Sequence changes in an antibody Fv modeled against DNA polymerase III subunit psi

The target, DNA polymerase III subunit psi: MQDSIKLQLMGVQTWELIHPERIPVRSQALLSLRVDCRLLFVSSVKPIDDSALFYQKILKAMTLELTDTLHISPEQLLLLDGEHIPEWIWFAGDDKAIERFTQLTQQYQLSPPPKKLVSPHLTNINGNDMERRALWNQIRAYG

The starting Fv, numbered sequentially along each chain: VH: EVQLQESGPSLVKPSQTLSLTCSVTGDPSPKSVWSWIRKFPGNKLEYMGYINYDGNTYYHPSLKSRISITRDTSKNQHYLQLSSVTTEDTATYYCANLLRVYWGEGTLVTVSA VL: DIVLTQSPATLSVTPGDSVSLSCRASQSIKDNLHWYQQKSHESPRLLIKYVYLLLSGIPSRFSGSGSGTDFTLSINSVETEDFGMYFCQQVKNLPPTFGGGTKLEIK

In silico complex, binder last:
């Protein structure tokens, strides 16, 4: 990339950083879940390395494959188009996402509602027997 | 992405039942939730209600005694019935998905003698 | 029901003008407000979710602001394709309710 092009891009980004409360609304694509998506994983932290292996082990215990799932950030919940409602939704480490989703499901009385899992970030579960047991107890409570 | 199309009679007499069909194409989710909204002359929009993928419904309280929303999942169709119509039910009727991102084209229904 | 009041009812402008459309809620809805555009003989089109989230495919001249009870849709340098009806909608409580609309028309 030419330095002049890079400086132009930095100028726009610099303006946004100086006035974060005044950042213009950026264009955002709606998020359409695939109709075969069975689990929505909501976390600010993407599963990588050891967390990805741990994530896959949990999914396998739930009789799910990685391809049955989608990871989104908490902010991306606001961009869902609502066309497909997954069987599971897993909130790992973000209470505000839980509150927004709960309000949405209550307003529309989804039936059956998605099965909800709540946990800390994956890194705080992996290697923590108490948190792993708490997560597994939630899974088992749905049968 | 899904496409929605309303169909049904454009003219209904007072006291009769208005019946509309929403046909959904474009590979809709079997776990979709569909709603009905109408726009009156003068541009007032009214949310009428929805049907969940398990058949449970919500109806606007002002319509609850007269409205029925049903579905046929094998046809990807949802139906609106509004009984005992009056001229005040003249409106353009839309079907839309749960979050009102995807709308049908709308169908004008006139209630007159 | 939460009542949304839009003003002005009609806004007559020349292409190139910048405009602001107001939506006021009867009670706080925090950021639970969406904006729709409806052109003649078309379905409503979602422009902005949650006050600020401009959707892809919507021109960058559109923006939203506000919180609580007072909200604004801004169009910077109106183009001929922008003429039509604009509706706000609250999504805090069932039933979701709409404002009465603002008609944007050519002067």
């Amino acid at each position: 990339m030419q330095d002049s092009i890079k400086l132009q891009l930095m100028g726009v980004q610099t303006w946004e950083l100086i006035h974060p409360e005044r950042i213009p609304v950026r264009s955002q694509a709606l998020l359409s879940l695939r109709v075969d998506c069975r689990l929505l994983f909501v976390s600010s932290v993407k599963p990588i390395d050891d967390s990805a292996l741990f994530y896959q082990k949990i999914l396998k215990a739930m009789t799910l494959e990685l391809t049955d799932t989608l990871h989104i950030s908490p902010e991306q919940l606001l961009l869902l188009d609502g066309e497909h409602i997954p069987e599971w939704i897993w909130f790992a480490g973000d209470d505000k996402a839980i509150e927004r989703f709960t309000q949405l499901t209550q307003q529309y009385q989804l039936s059956p509602p998605p099965k909800k899992l709540v946990s800390p970030h994956l890194t705080n579960i992996n290697g923590n027997d108490m948190e792993r047991r708490a997560l597994w107890n939630q899974i088992r409570a749905y049968g | 992405e899904v496409q929605l199309q309303e169909s049904g009679p454009s003219l209904v007499k007072p006291s009769q039942t208005l019946s509309l069909t929403c046909s959904v194409t474009g590979d809709p989710s079997p776990k979709s939730v569909w709603s009905w909204i109408r726009k009156f002359p003068g541009n007032k929009l009214e949310y009428m209600g929805y049907i969940n993928y398990d058949g449970n419904t919500y109806y606007h309280p002002s319509l609850k005694s007269r409205i029925s929303i049903t579905r046929d999942t094998s046809k990807n169709q949802h139906y609106l019935q509004l009984s005992s119509v009056t001229t005040e039910d003249t409106a353009t009727y839309y079907c839309a998905n749960l979050l009102r991102v995807y709308w049908g084209e709308g169908t004008l229904v006139t209630v007159s003698a | 029901d939460i009542v949304l009041t839009q003003s002005p009812a009609t806004l007559s402008v020349t292409p190139g003008d910048s405009v602001s459309l107001s939506c006021r809620a009867s009670q706080s809805i925090k950021d639970n407000l969406h904006w729709y555009q409806q052109k003649s003989h078309e379905s409503p089109r979602l422009l902005i979710k949650y006050v600020y989230l401009l959707l892809s495919g919507i021109p960058s001249r559109f923006s939203g602001s506000g919180s609580g009870t007072d909200f604004t849709l801004s169009i910077n340098s109106v183009e001929t394709e922008d003429f039509g009806m604009y509706f706000c909608q609250q999504v805090k409580n069932l039933p979701p309710t709409f404002g009465g609309g603002t008609k944007l028309e050519i002067k």

All structures and all effects of sequence changes described here are inferred from computation, not measured.

1. The starting Fv, the first template, receives heavy S29K and R100Y. Heavy Ser29, in CDR-H1, touches target Val35 and hydrogen-bonds to Glu83 and His84; heavy Arg100, in CDR-H3, bonds to target Tyr108. The mutant is predicted to bind more loosely and is set aside. Tyrosine preserves the bond to Tyr108, but lysine forms neither of serine's bonds, making it the likelier cause.

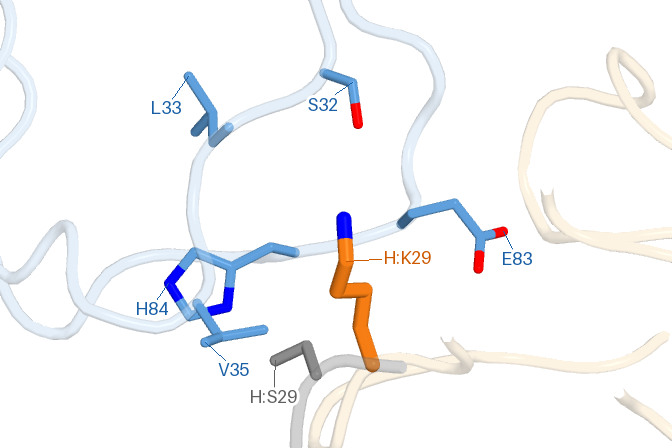
Heavy S29K near target Val35, Glu83 and His84, with the old side chain gray, the new one orange and target residues blue. Throughout, dashed lines are the polar contacts of just the one model drawn; the text follows the consensus of the predictions, so the two can differ.

2. Heavy R100W replaces the same arginine, while light Y52I replaces a CDR-L2 tyrosine resting against target Val25. When the pair is modeled, the complex is essentially unaffected, and the template stays. Tryptophan only grazes target Tyr108, and isoleucine finds no lasting partner. Both lost contacts may be dispensable, although a new salt bridge from light Lys30 to target Glu99 could be compensating.

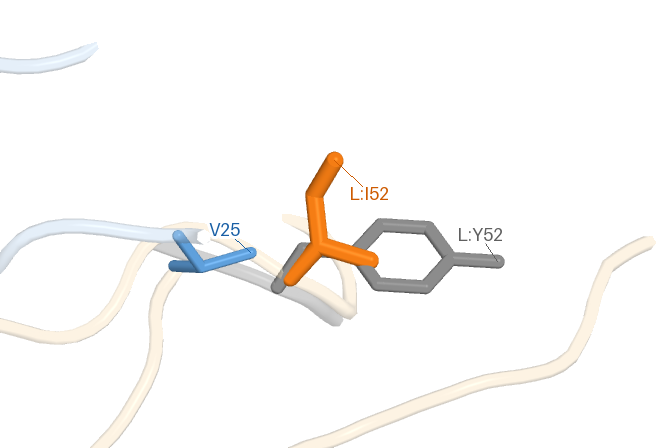
Light Y52I, shown with target Val25.

3. Heavy N56K alters a CDR-H2 asparagine bonded to target Ser111, and heavy L99F a CDR-H3 leucine lying against target Asp81, Gly82 and Tyr108. Together they seem to enhance predicted affinity, and the mutant becomes the template. Lysine retains the bond to Ser111, while phenylalanine keeps leucine's contacts and also reaches target Leu80. The broader ring plausibly fills this site more completely, though the two changes are not separated.

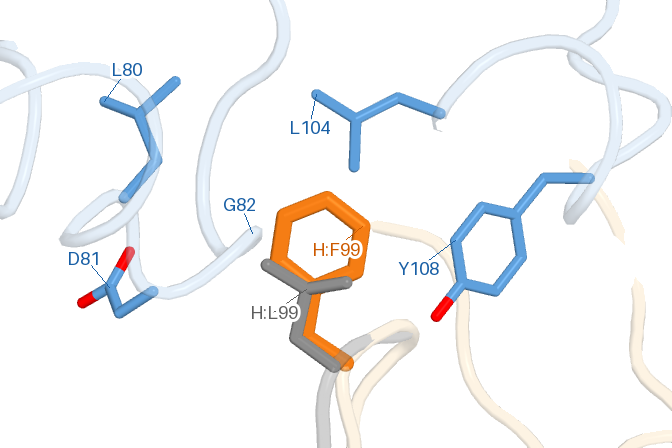
Heavy L99F among target Leu80, Asp81, Gly82, Leu104 and Tyr108.

4. Heavy S32E is paired with light L94K. In the template, heavy Ser32 of CDR-H1 hydrogen-bonds to both backbone and side chain of target Glu83, and light Leu94 of CDR-L3 lies along target Gln107, Tyr108 and Gln109. Predicted binding is much looser, and the mutant is dropped. Glutamate makes no stable contact, lysine only brushes the target, and heavy Ser29 and Trp34 also lose contacts with Glu83. Repulsion between the two glutamates is a reasonable explanation.

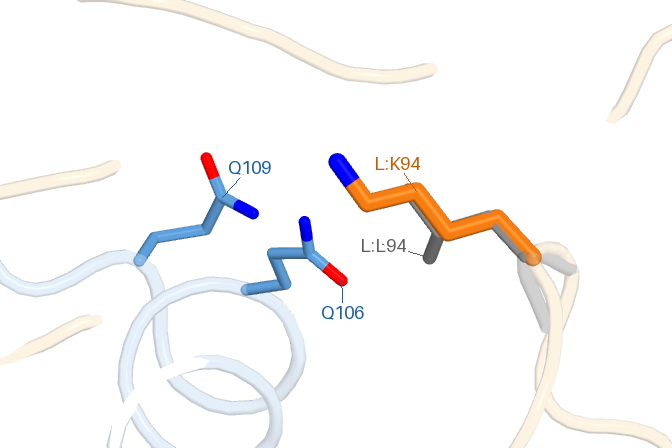
Light L94K near target Gln106 and Gln109, with the old binder superposed on the new pose.

5. Heavy S32E, again replacing the serine bonded to target Glu83, now accompanies light K92S, at a CDR-L3 lysine that skims target Gln106 and Gln107. The modeled complex is destabilized, so the template stands. Light Ser92 remains marginal, and the same contacts around Glu83 disappear as before. This recurrence points to the glutamate as the shared liability.

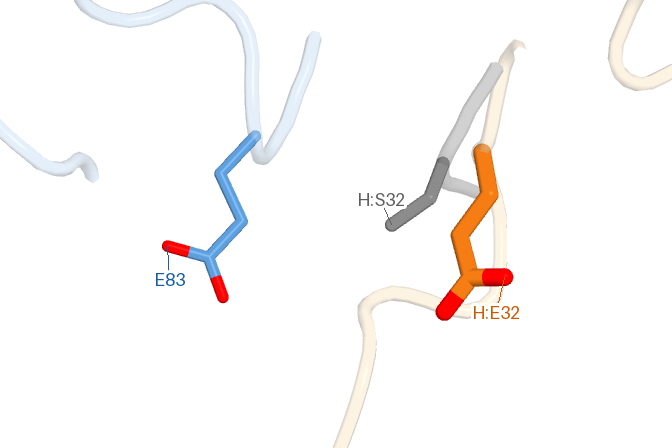
Heavy S32E beside target Glu83.

6. Heavy S32G removes that serine's side chain altogether, and light N32F enlarges a CDR-L1 asparagine in faint contact with target Gln103. The pair appears to diminish predicted affinity sharply and is not kept. Phenylalanine settles against target Arg100 and Gln103, but glycine loses hold of Glu83. Since glycine is uncharged, the missing hydroxyl may matter in itself, although the new ring could share the blame.

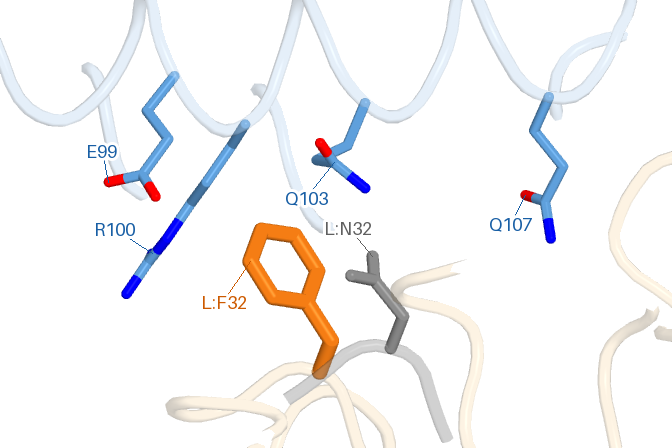
Light N32F near target Glu99, Arg100, Gln103 and Gln107.

7. Heavy F99S replaces the ring set among target Leu80, Asp81, Gly82 and Tyr108, and light Y50D replaces a CDR-L2 tyrosine lying on target Leu78. The mutant is expected to bind far more loosely and is discarded. No reliable pose emerges, so new contacts cannot be described. Exchanging both aromatic rings for small polar groups presumably removes too much nonpolar surface.

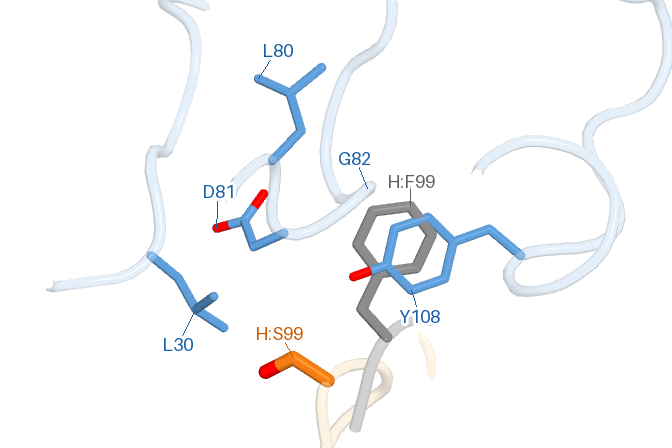
Heavy F99S with target Leu30, Leu80, Asp81, Gly82 and Tyr108.

8. Light S56E is combined with light L94K. Light Ser56, in CDR-L2, touches target Ala29 and shares a main-chain hydrogen bond with Gln28; light Leu94 spans target Gln107 to Gln109. In the model the complex is stabilized, and this mutant is the new template. Glutamate keeps serine's contacts, and lysine touches only Gln107. The benefit may be indirect, since light Asn32, Tyr50 and Gln90 newly engage target Gln106, Gln103 and Gln107, respectively. Lysine is evidently acceptable here, which further implicates heavy S32E in mutant 4.

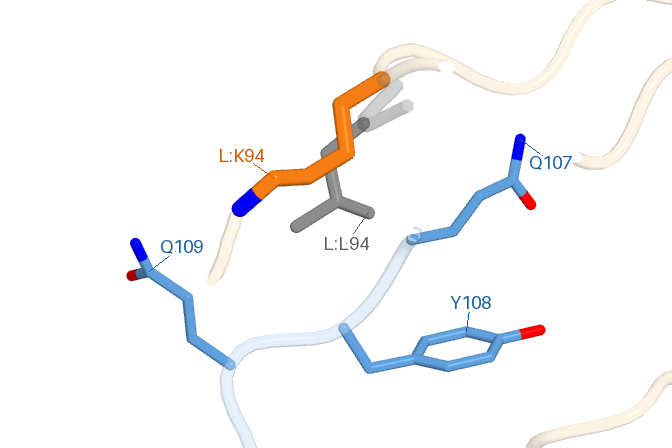
Light L94K alongside target Gln107, Tyr108 and Gln109.

9. Heavy Y53F strips the hydroxyl from a CDR-H2 tyrosine that touches target Ser111 and Pro112 and bonds to the proline's backbone. Light K94R replaces the lysine against target Gln107. The changes seem to leave predicted affinity intact, and the template is retained. Phenylalanine still covers Pro112, while arginine extends to target Gln109. The hydroxyl looks expendable, unless contacts gained elsewhere mask its loss.

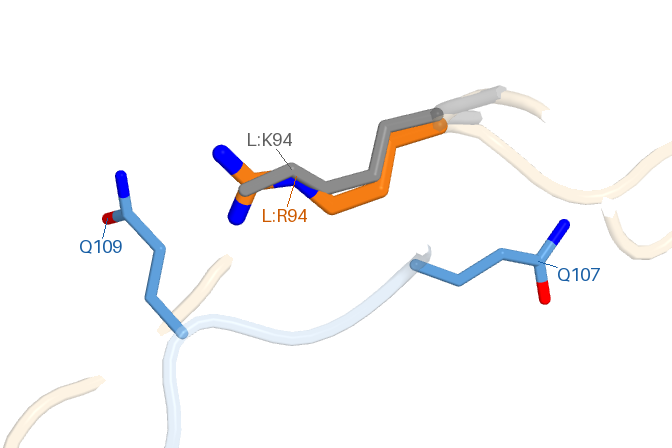
Light K94R with target Gln107 and Gln109.

10. Heavy K31G removes a CDR-H1 side chain loosely bordering target Glu83, His84 and Ile85, and light P96L replaces a CDR-L3 proline against target Gln107. Much looser binding is predicted, and neither change is adopted. Leucine leaves Gln107, glycine hardly meets the target, and heavy Ser29 loses its bond to target His84. Adding a glycine and removing a proline both free the backbone, so less well-ordered loops may be responsible.

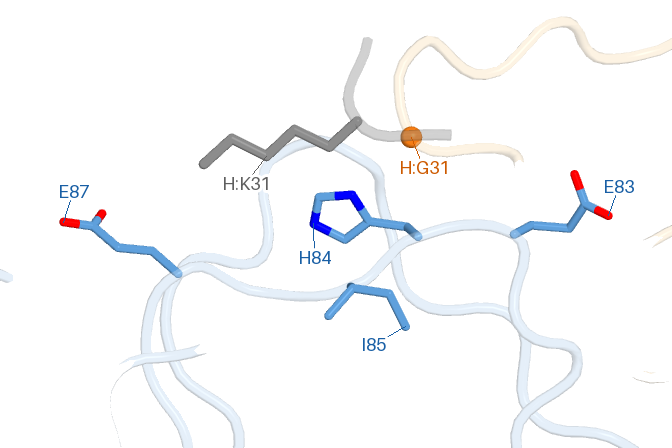
Heavy K31G near target Glu83, His84, Ile85 and Glu87.

11. Heavy F99S is joined by light K92S. Heavy Phe99 now contacts target Leu104 as well as Leu80, Asp81, Gly82 and Tyr108, whereas light Lys92 sits at the fringe, by target Gln106 and Gln107. Modeling shows a strongly destabilized complex, and the template is unchanged. The pose shifts, light Ser92 has no lasting partner, and heavy Ser99 holds only Asp81, bonding to its backbone. That polar bond apparently cannot replace the ring's wide coverage.

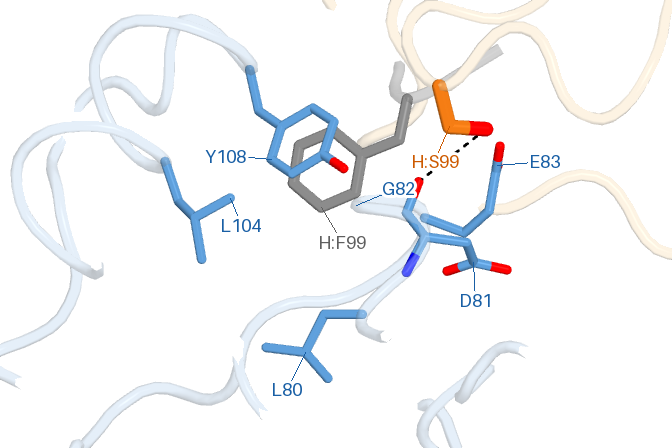
Heavy F99S amid target Leu80 to Glu83, Leu104 and Tyr108.

12. Heavy W34R replaces a CDR-H1 tryptophan lying against target Glu83. Light V91T replaces a CDR-L3 valine whose backbone bonds to target Gln106. The pair appears to raise predicted affinity and is carried forward as the template. Arginine forms a salt bridge with Glu83, while threonine keeps the backbone bond and adds contact with target Gln107. Charge pairing is an attractive explanation, but threonine, similar to valine in shape and more polar, may also suit its glutamine neighbors.

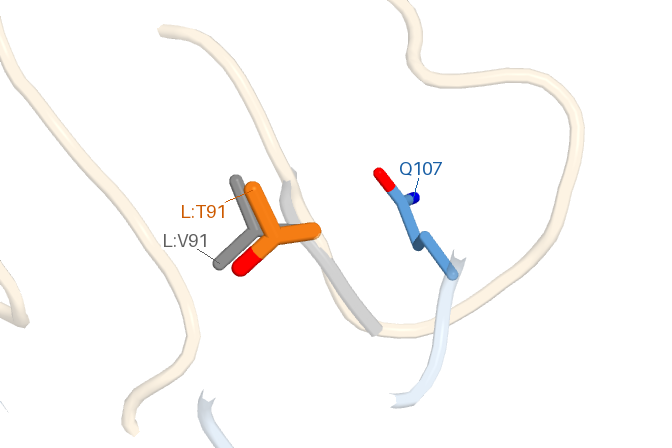
Light V91T beside target Gln107.

13. Heavy R100Y, at the arginine bonded to target Tyr108, is paired with light L54T, at a CDR-L2 leucine sharing a main-chain bond with target Gln28. Predicted binding is on par with the template, which stays. Tyrosine both bonds to and leans on Tyr108, and threonine preserves the main-chain bond, which needs no particular side chain. This tolerance supports heavy S29K as the liability in mutant 1.

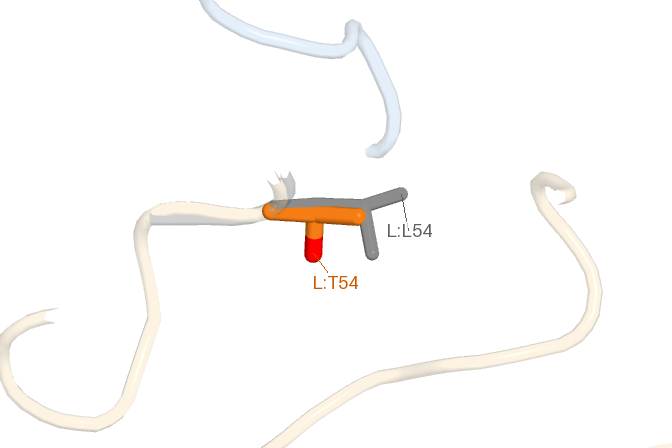
Light L54T, with the old binder superposed on the new pose and no target residue near enough to draw.

14. Heavy N52R and Y53P alter adjacent CDR-H2 residues. Heavy Asn52 bonds to the backbone of target Gln109 and Ser111 and touches Leu110; heavy Tyr53 lies against target Ile85 and Pro112. The computed complex is greatly destabilized, and the mutant is abandoned. Arginine loses the Ser111 bond and the Leu110 contact, while proline merely grazes Ser111. Losing the ring, distorting the loop or crowding it with arginine could each contribute.

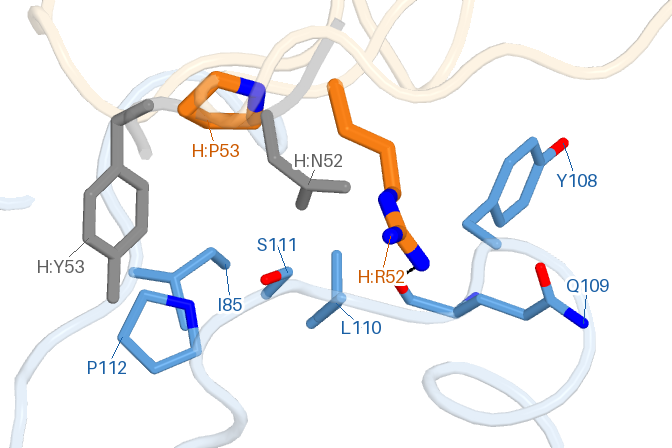
Heavy N52R and Y53P facing target Ile85 and Tyr108 to Pro112.

15. Heavy F99L and light K94L restore the starting leucines, replacing the ring between target Leu80, Leu104 and Tyr108 and the lysine on target Gln107. The reversions seem to lower predicted affinity and are not retained. Light Leu94 still touches Gln107, but heavy Leu99 reaches only target Asp81 and Gly82. As with serine, the smaller side chain probably underfills the site.

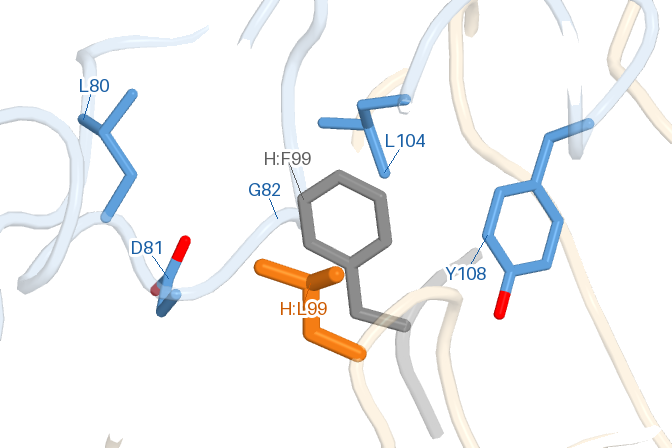
Heavy F99L among target Leu80, Asp81, Gly82, Leu104 and Tyr108.

16. Heavy P28D replaces a CDR-H1 proline glancing off target Val35 and Glu83, and light Y50W enlarges the tyrosine against target Leu78 and Gln103. The mutant is predicted to be a far looser binder, and the template stands. Tryptophan adds a bond to the Leu78 backbone and contact with target Leu104, but heavy Asp27, Ser29 and Lys31 all lose contacts. Aspartate may unsettle CDR-H1 or repel Glu83, though strain from the larger ring is not excluded.

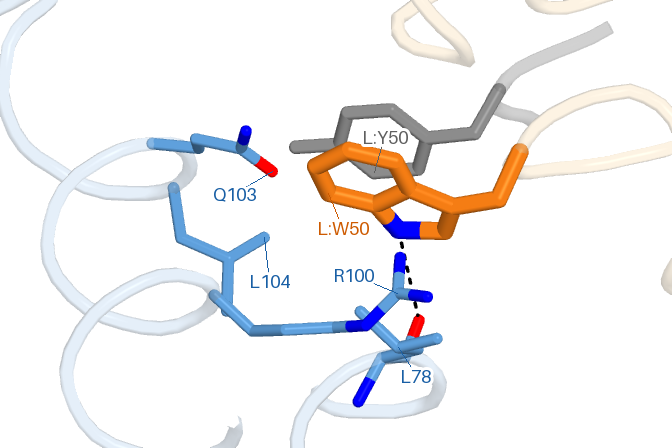
Light Y50W with target Leu78, Arg100, Gln103 and Leu104.

The best design is mutant 12, carrying heavy W34R, N56K and L99F with light S56E, V91T and L94K. It is predicted to bind far better than the starting Fv, with a confidently modeled interface.

Its sequence: VH: EVQLQESGPSLVKPSQTLSLTCSVTGDPSPKSVRSWIRKFPGNKLEYMGYINYDGKTYYHPSLKSRISITRDTSKNQHYLQLSSVTTEDTATYYCANLFRVYWGEGTLVTVSA VL: DIVLTQSPATLSVTPGDSVSLSCRASQSIKDNLHWYQQKSHESPRLLIKYVYLLLEGIPSRFSGSGSGTDFTLSINSVETEDFGMYFCQQTKNKPPTFGGGTKLEIK

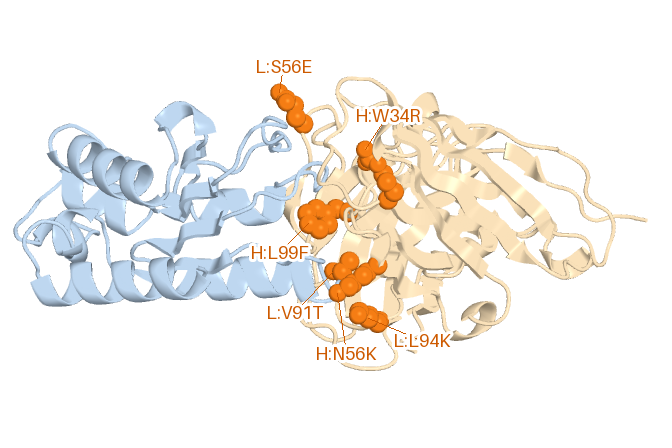
The whole final complex, with the target pale blue, the binder pale orange and side chains that differ from the start as orange spheres.

Although every change was tested in a pair, the predictions favor a consistent pattern. Heavy position 99 calls for a large aromatic side chain to fill the site formed by target Leu80, Asp81, Gly82, Leu104 and Tyr108. Target Glu83 and His84 are best met by serines at heavy 29 and 32, with arginine at heavy 34 supplying a countercharge. The target stretch from Gln109 to Pro112 suits asparagine at heavy 52 and an aromatic ring at heavy 53. On the light chain, the favored arrangement keeps Tyr50 on target Leu78, places Thr91 and a basic residue at 94 by target Gln107, and preserves main-chain bonds from 54 and 56 to target Gln28. Heavy 100 and light 52 and 54 appear tolerant of substitution.

The predictions disfavor acidic residues or glycine at the CDR-H1 positions tried near target Glu83, smaller side chains at heavy 99, and proline at heavy 53. Replacing heavy Pro28, light Pro96 or light Tyr50 also looks risky.